The target was a GreA/GreB family elongation factor from a Peptococcaceae bacterium, possibly a single domain of it: MKKLSISIHAFESILESLVKLEEERDLILEYYVDPNDRARISQLIEKYIETIDLFLGIVEREDTWDKKLPLVTLDCEVEVEDILTQVRQKLRLVNATDEIKHGDVSIFSAPGNALLLKKTGSIVELELPAGKKKYRITGINAII

The starting binder was a 112-residue nanobody, numbered here sequentially along its chain: EVQLVESGGGLVQAGGSLRLSCVASGISIRNSQMAWYRQPPGNERDWVATILLKSTDYADSVKGRFTVSRDNAKNTLYLQMNSLEPEDTATYYCWDNDYEIWGQGTLVTVSS

In silico complex, binder last:
């Protein structure tokens, strides 16, 4: 089995985002009044926490400046490529409570949910302001 | 039926103000990641402003002049436009990223 590794800085970034999400879980859920929405959001958060806890438990930490990640996490930058046009763009996955910037995608939105926890090379269908298209994930980087 | 409907556009002289509304029906926009775009005549649709909860971001060309806000009780997104310039002439659209829908647009014309 190959050893999984990420930089110490990427590990700390993922851990910080995970802890913040855990601390804010109840606050986030209070924003969703409809029980079906609340259940969906709760299940998304629970799945994310479980997956990232397992990942952080098996990954080795390296003393490097590499930002590369093996999967899409909260507070990461994802590069996607339109499979038809090969045009590339970068998206930052954010929590609903984060400071929003143009180009950011909330993990609770349809496109954010489609990207979250995916690996490099995955093909996903996203509907962005430019329209509904298929994209390949070509890069995943921690934001340090 | 799910839809976003913009209103409040019209003709205004340079230096004037307008407030656009985007009323949602069939969905709740409460906490949606939403944005305003505009399409000047004969040009492509340009990003204007984004809102998620209390956080906002603006295109450089409108910073300090435009303010995006949301009234959850009325299920309405607003764009307050001050110090309007002829270059702000465009059809303005609201976009809901969570539900992946556009409004129909409202025309703003700023005369010199």
């Amino acid at each position: 089995m190959k050893k999984l590794s990420i930089s110490i800085h990427a590990f700390e970034s993922i851990l910080e985002s995970l802890v913040k999400l855990e601390e804010e879980r109840d606050l986030i859920l209070e924003y969703y009044v409809d029980p079906n929405d609340r259940a969906r959001i709760s299940q998304l958060i629970e799945k994310y926490i479980e997956t990232i806890d397992l990942f952080l438990g098996i990954v080795e930490r390296e003393d490097t400046w590499d930002k590369k990640l093996p999967l899409v996490t909260l507070d990461c930058e994802v590069e996607v490529e339109d499979i038809l046009t090969q045009v590339r763009q970068k998206l930052r996955l954010v929590n609903a409570t984060d400071e929003i910037k143009h180009g950011d995608v909330s993990i609770f939105s349809a496109p954010g949910n489609a990207l979250l926890l995916k690996k490099t090379g995955s093909i996903v269908e996203l509907e962005l302001p430019a329209g509904k298209k298929k994209y390949r994930i070509t890069g995943i980087n921690a934001i340090i | 039926e799910v839809q976003l409907v913009e209103s409040g556009g019209g003709l205004v002289q340079a230096g004037g103000s307008l407030r656009l509304s985007c009323v949602a029906s069939g969905i709740s926009i409460r906490n949606s990641q939403m944005a305003w775009y505009r399409q000047p005549p004969g040009n492509e649709r340009d990003w204007v402003a984004t809102i998620l909860l209390k956080s906002t971001d603006y295109a450089d060309s409108v910073k300090g002049r435009f303010t995006v806000s949301r009234d959850n009780a009325k299920n309405t997104l607003y764009l307050q436009m001050n110090s309007l310039e002829p270059e702000d002439t465009a059809t303005y659209y609201c976009w809901d990223n969570d539900y992946e829908i556009w409004g129909q647009g409202t025309l703003v014309t700023v005369s010199s």

The site lay mostly in target loops, spanning Tyr31 to Val33, Ala96 to Pro111 and Glu127 to Pro129. All structures and binding outcomes below were computed, and none was measured in an assay.

## Variant T56G

Binder Thr56, in CDR2, only grazed target Ile100. Predicted binding was essentially unaffected by T56G. Glycine grazed the same residue, while binder Ser55 traded packing on Ile100 for a hydrogen bond to the target Asp98 backbone. The threonine apparently contributed little, and the starting design was retained.

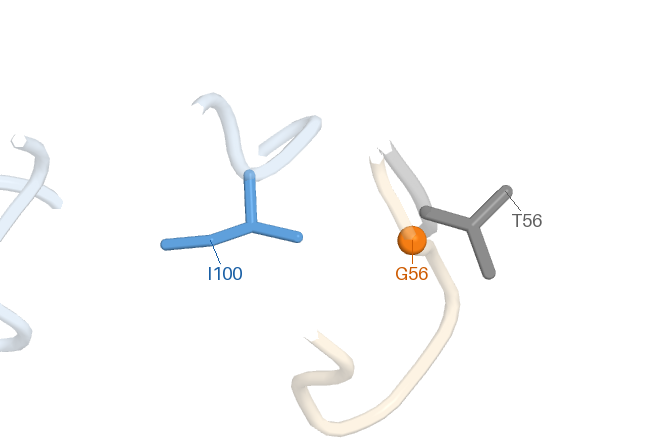
T56G beside target Ile100, with the old side chain gray, the new one orange and target residues blue. Here and below, any dashes link polar atoms that lie close in one sampled model; the text follows the consensus of the predictions, so the two can differ.

## Variant Q33K/L52N/L53M

Binder Gln33, in CDR1, hydrogen-bonded to the backbone of target Asp104 and Ser106 and packed on Ile100. In CDR2, Leu52 lay against target Ala96 and Ile100, and Leu53 against Tyr31, Ala96 and Thr97. Owing to Q33K/L52N/L53M, the modelled complex weakened. No reliable arrangement emerged. Losing the glutamine's hydrogen bonds may have mattered, but no replacement was isolated.

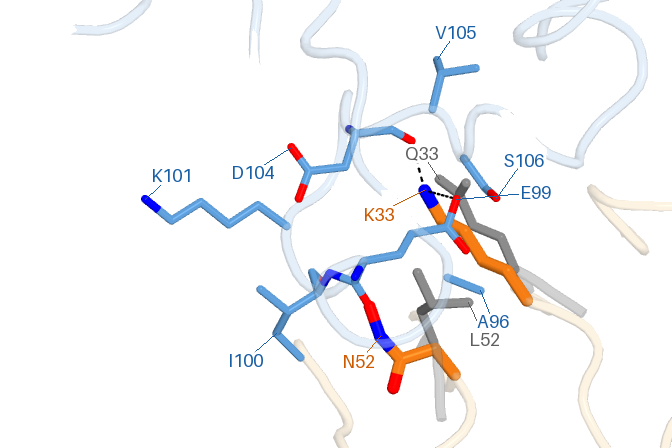
Q33K and L52N near target Ala96, Ile100, Asp104 and Ser106.

## Variant L53K

L53K alone replaced the leucine resting on target Tyr31, Ala96 and Thr97. Predicted affinity went down. The binder could not be placed with confidence, perhaps because a charged side chain suited this largely nonpolar patch poorly.

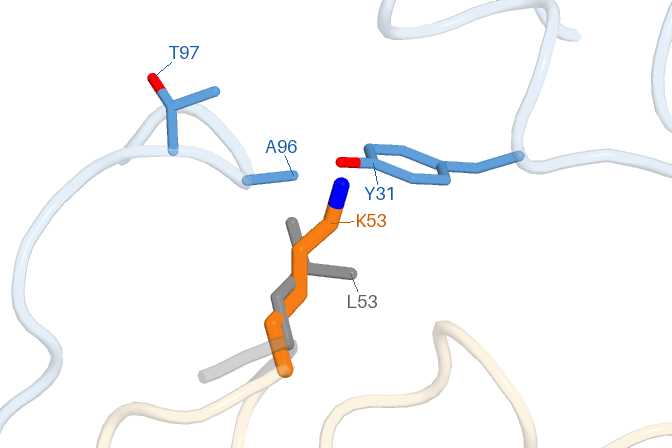
L53K near target Tyr31, Ala96 and Thr97.

## Variant L52F

L52F put an aromatic ring where binder Leu52 met target Ala96 and Ile100. The variant was expected to bind more weakly than the best design so far. Its position on the target was uncertain, and the ring may have been too bulky for the space.

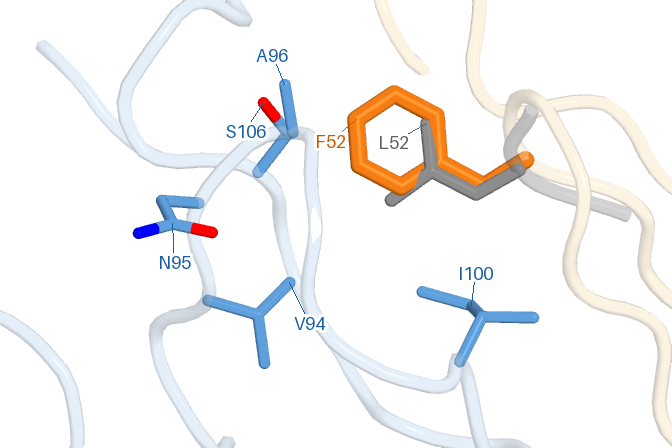
L52F near target Ala96, Ile100 and Ser106.

## Variant L53Y

L53Y placed tyrosine where binder Leu53 touched target Tyr31, Ala96 and Thr97. Of the variant and the best design so far, neither was clearly the better predicted binder. Tyrosine preserved that packing and added a hydrogen bond to target Tyr31, without evident benefit. The patch seemed to accept an uncharged ring, but leucine was kept.

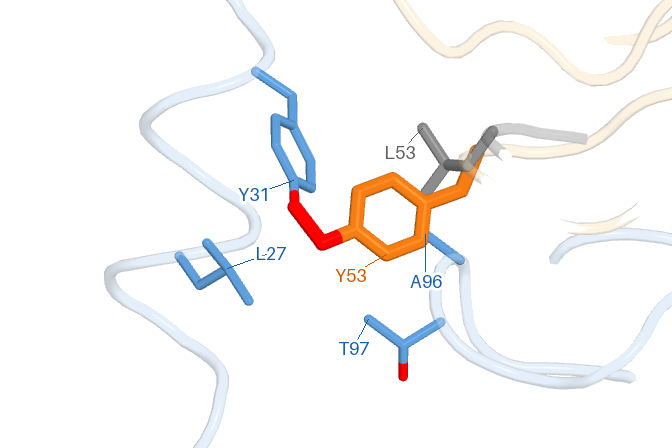
L53Y near target Tyr31, Ala96 and Thr97.

## Variant R30G/N31F/S32N

In CDR1, Arg30 packed on target Val33, Asn31 packed on target Tyr31 and hydrogen-bonded to its backbone, and Ser32 had no steady partner. Predicted binding was diminished by R30G/N31F/S32N. No dependable complex was obtained. Phenylalanine may have crowded the target loop, although the individual effects could not be separated.

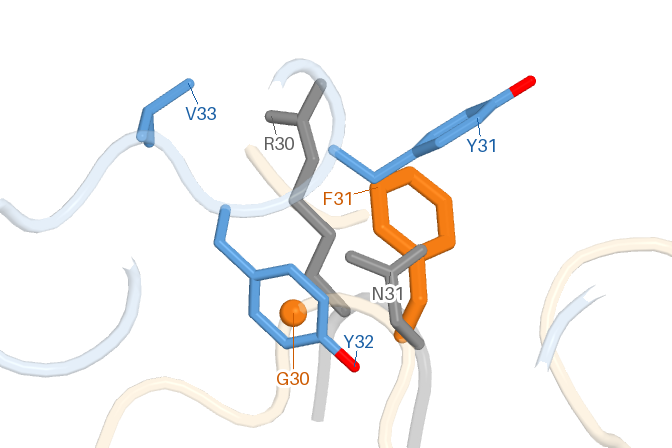
N31F and R30G near target Tyr31, Tyr32 and Val33.

## Variant D57Y

Binder Asp57, in CDR2, lay against target Lys101 and hydrogen-bonded to the His102 backbone. With D57Y, the computed complex weakened. The new contacts were uncertain, but a small carboxylate plausibly suited a backbone NH and a neighbouring lysine better than a large neutral ring did.

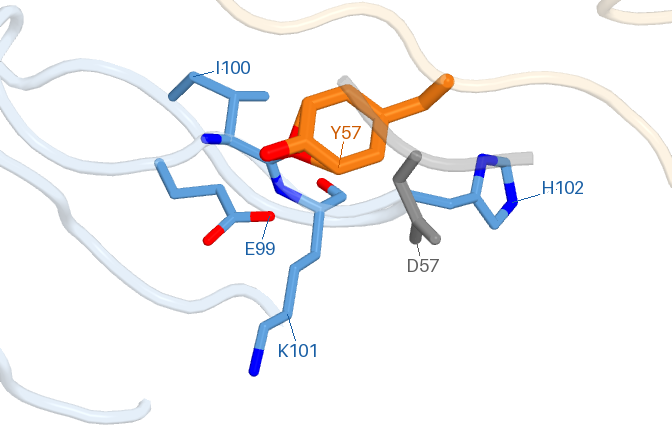
D57Y near target Lys101 and His102.

## Variant R30S

R30S shortened the CDR1 arginine that rested on target Val33. Predicted affinity stayed about the same. Serine only brushed target Tyr31, and binder Leu52 gained packing on target Ser106. The arginine's contact therefore seemed dispensable, though the replacement was not carried forward.

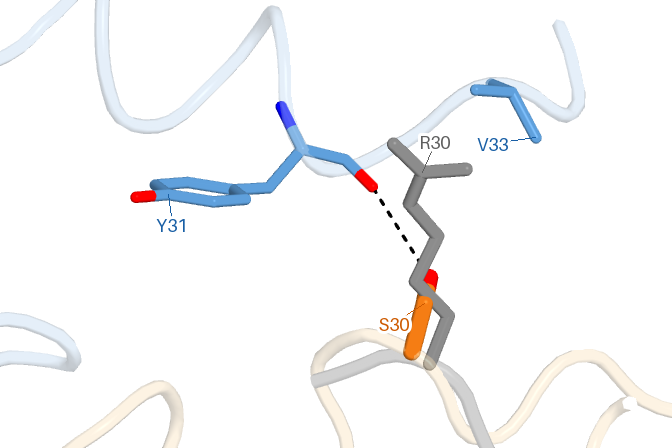
R30S near target Tyr31 and Val33.

## Variant E100G

Binder Glu100, in CDR3, packed on target Ala110, Pro111 and Glu127, bringing two negative charges close together. The E100G variant was expected to bind more strongly and became the best design so far. Glycine scarcely reached Glu127, while framework Trp102 gained a hydrogen bond to the target Pro129 backbone. Relief of charge repulsion probably outweighed the lost packing.

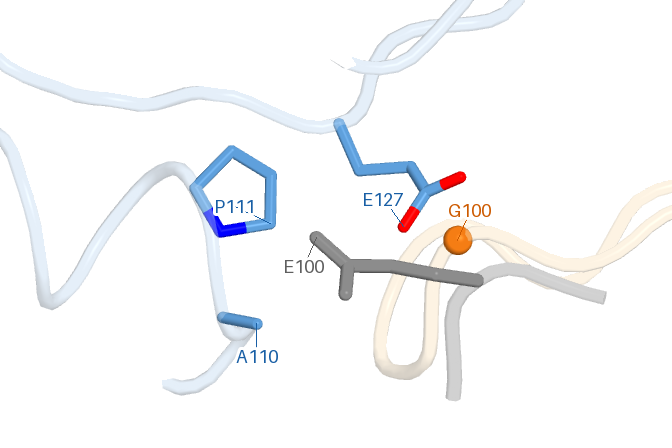
E100G near target Ala110, Pro111 and Glu127.

## Variant N31K/Q33R/D98R

In the E100G design, binder Asn31 contacted target Tyr31 and Tyr32, and Gln33 retained its hydrogen bonds to target Asp104 and Ser106. Asp98, in CDR3, packed on target Ser109 and shared a backbone hydrogen bond with Ala110. Between N31K/Q33R/D98R and the best design so far, the latter was by far the better predicted binder. The variant had no credible placement. Long, positive side chains may have disrupted these close polar contacts, with no single culprit identifiable.

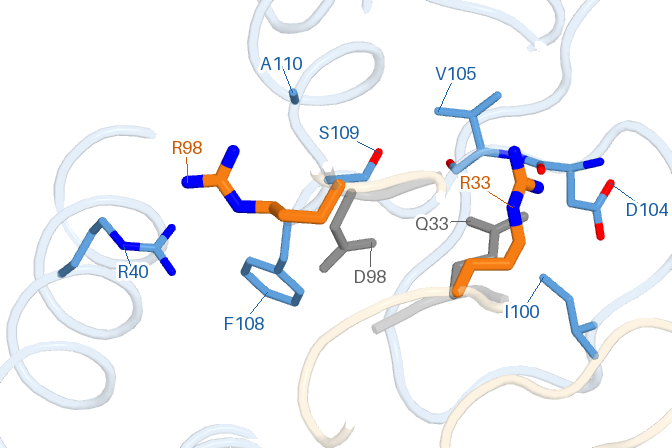
Q33R and D98R, laid onto the earlier design's pose, near target Arg40, Asp104 and Ser109.

## Variant L53I/S55I/D98Q

Binder Leu53 covered target Tyr31, Ala96 and Thr97, and binder Asp98 met target Ser109 and Ala110. Ser55, in CDR2, packed on target Glu99 and Ile100 and hydrogen-bonded to the latter's backbone. Predicted binding was greatly diminished by L53I/S55I/D98Q. The binding geometry was unresolved. Isoleucine lacks serine's hydroxyl, which was one possible cause among the simultaneous changes.

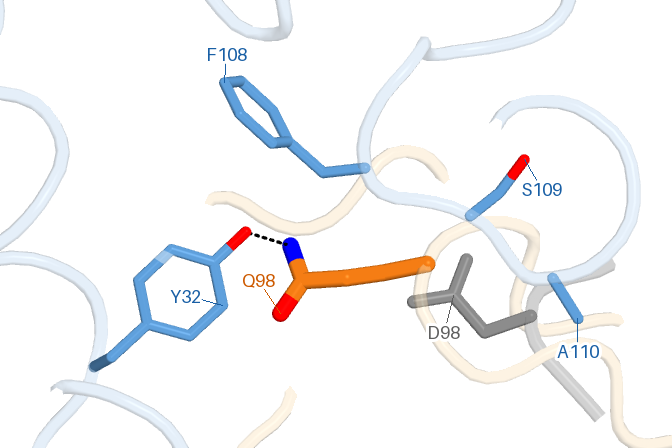
D98Q near target Phe108, Ser109 and Ala110.

## Variant N97L

Binder Asn97, in CDR3, made only glancing contact with target Val105, Ser109, Ala110 and Pro111. Owing to N97L, the modelled complex strengthened greatly, and the replacement joined E100G. Leucine packed against Val105, Ser109 and Pro111, although binder Asp98 lost its backbone hydrogen bond to target Ala110. The leucine probably filled a mostly hydrophobic recess that the polar amide had left underused.

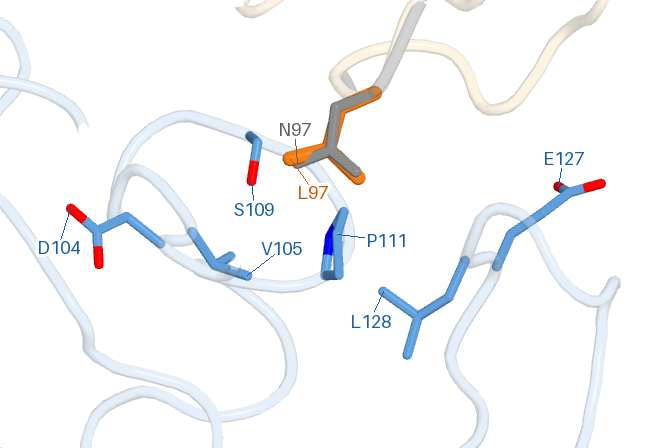
N97L near target Val105, Ser109 and Pro111.

## Variant L53I/S55D/W95R

Binder Leu53 now touched target Tyr31 and Ala96, Ser55 contacted target Glu99 and Ile100, and Trp95, in CDR3, lay across target Glu127, Leu128 and Pro129. Predicted affinity for L53I/S55D/W95R went down sharply. No trustworthy arrangement was found. Removing the broad indole surface or placing aspartate beside target Glu99 could have been responsible, as could L53I, which was never examined alone.

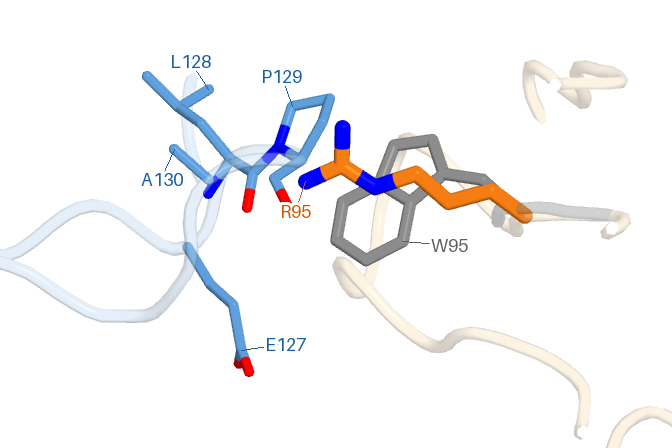
W95R, laid onto the earlier design's pose, near target Glu127, Leu128 and Pro129.

## Variant D98I

D98I replaced only the binder aspartate that packed on target Ser109. The variant was expected to bind far more weakly than the best design so far. It could not be positioned reliably, and the modest original contact did not explain so large a loss. Aspartate may have supported the shape of CDR3 or complemented nearby target Arg40, an inference consistent with the earlier variants containing D98R and D98Q.

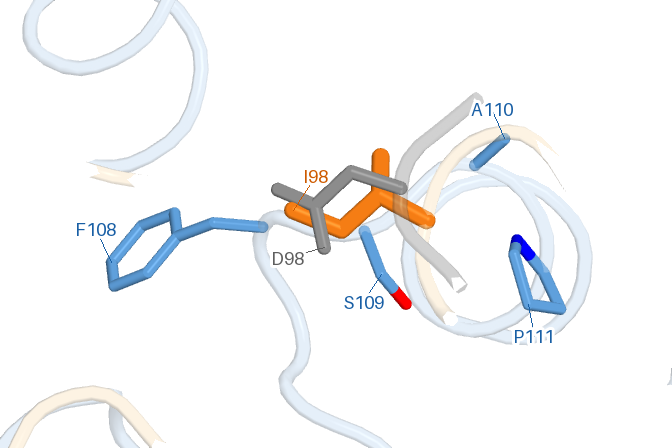
D98I, laid onto the earlier design's pose, near target Phe108, Ser109 and Ala110.

## Variant N31G/S32D/L52N

Binder Asn31 packed on target Tyr31 and Tyr32 and hydrogen-bonded to the Tyr31 backbone. Ser32 had no steady partner, and Leu52 touched target Ala96 and Ile100. Of N31G/S32D/L52N and the best design so far, the better predicted binder was the variant, and all three replacements were kept.

Gly31 only grazed the tyrosines, and Asp32 made no lasting contact. Asn52 still packed on target Ile100 and added hydrogen bonds to the backbone of target Ala96 and Asp98. Binder Gln33 gained packing on Ile100 and Ser106, while Thr50 and Ser55 lost theirs on Ile100. The new hydrogen bonds offered a plausible explanation, but L52N was never isolated and had also appeared in the less favorable Q33K/L52N/L53M variant.

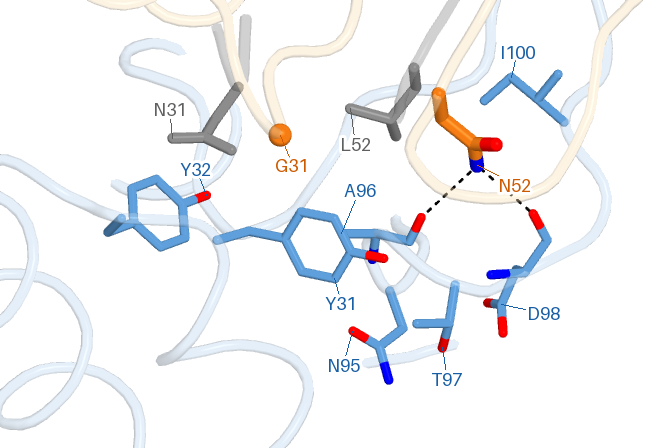
L52N and N31G near target Tyr31, Tyr32, Ala96, Asp98 and Ile100.

## The resulting interface

The best design overall carried N31G/S32D/L52N/N97L/E100G and was predicted, with a confidently modelled interface, to bind far better than the start: EVQLVESGGGLVQAGGSLRLSCVASGISIRGDQMAWYRQPPGNERDWVATINLKSTDYADSVKGRFTVSRDNAKNTLYLQMNSLEPEDTATYYCWDLDYGIWGQGTLVTVSS

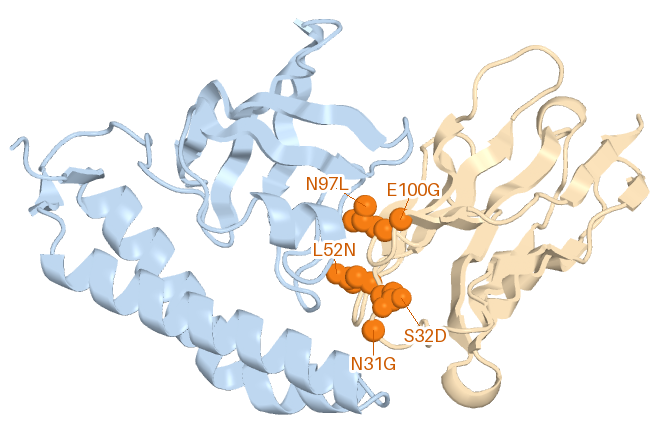
The whole final complex, with the target pale blue, the binder pale orange and side chains that differ from the start as orange spheres.

The predictions favored two kinds of contact with this target. One was nonpolar packing: above all, leucine at binder position 97 against target Val105 and Pro111, and leucine or tyrosine at 53 against target Tyr31 and Ala96. Framework Tyr37 and Trp102, together with Trp95 of CDR3, covered target Pro129, although their separate contributions were not established. The other was hydrogen bonding to the target backbone between Ala96 and Ser106, supplied by binder Gln33, Asn52, Ser55 and Asp57. Aspartate was also favored at binder position 98, whereas positions 30 and 56 tolerated smaller residues.

The predictions argued against a negative charge at binder position 100 beside target Glu127, bulky rings at 52 and 57, lysine at 53 and isoleucine at 98. Positive residues at 33 and 95 were disfavored only in combinations, so the case against them was less certain.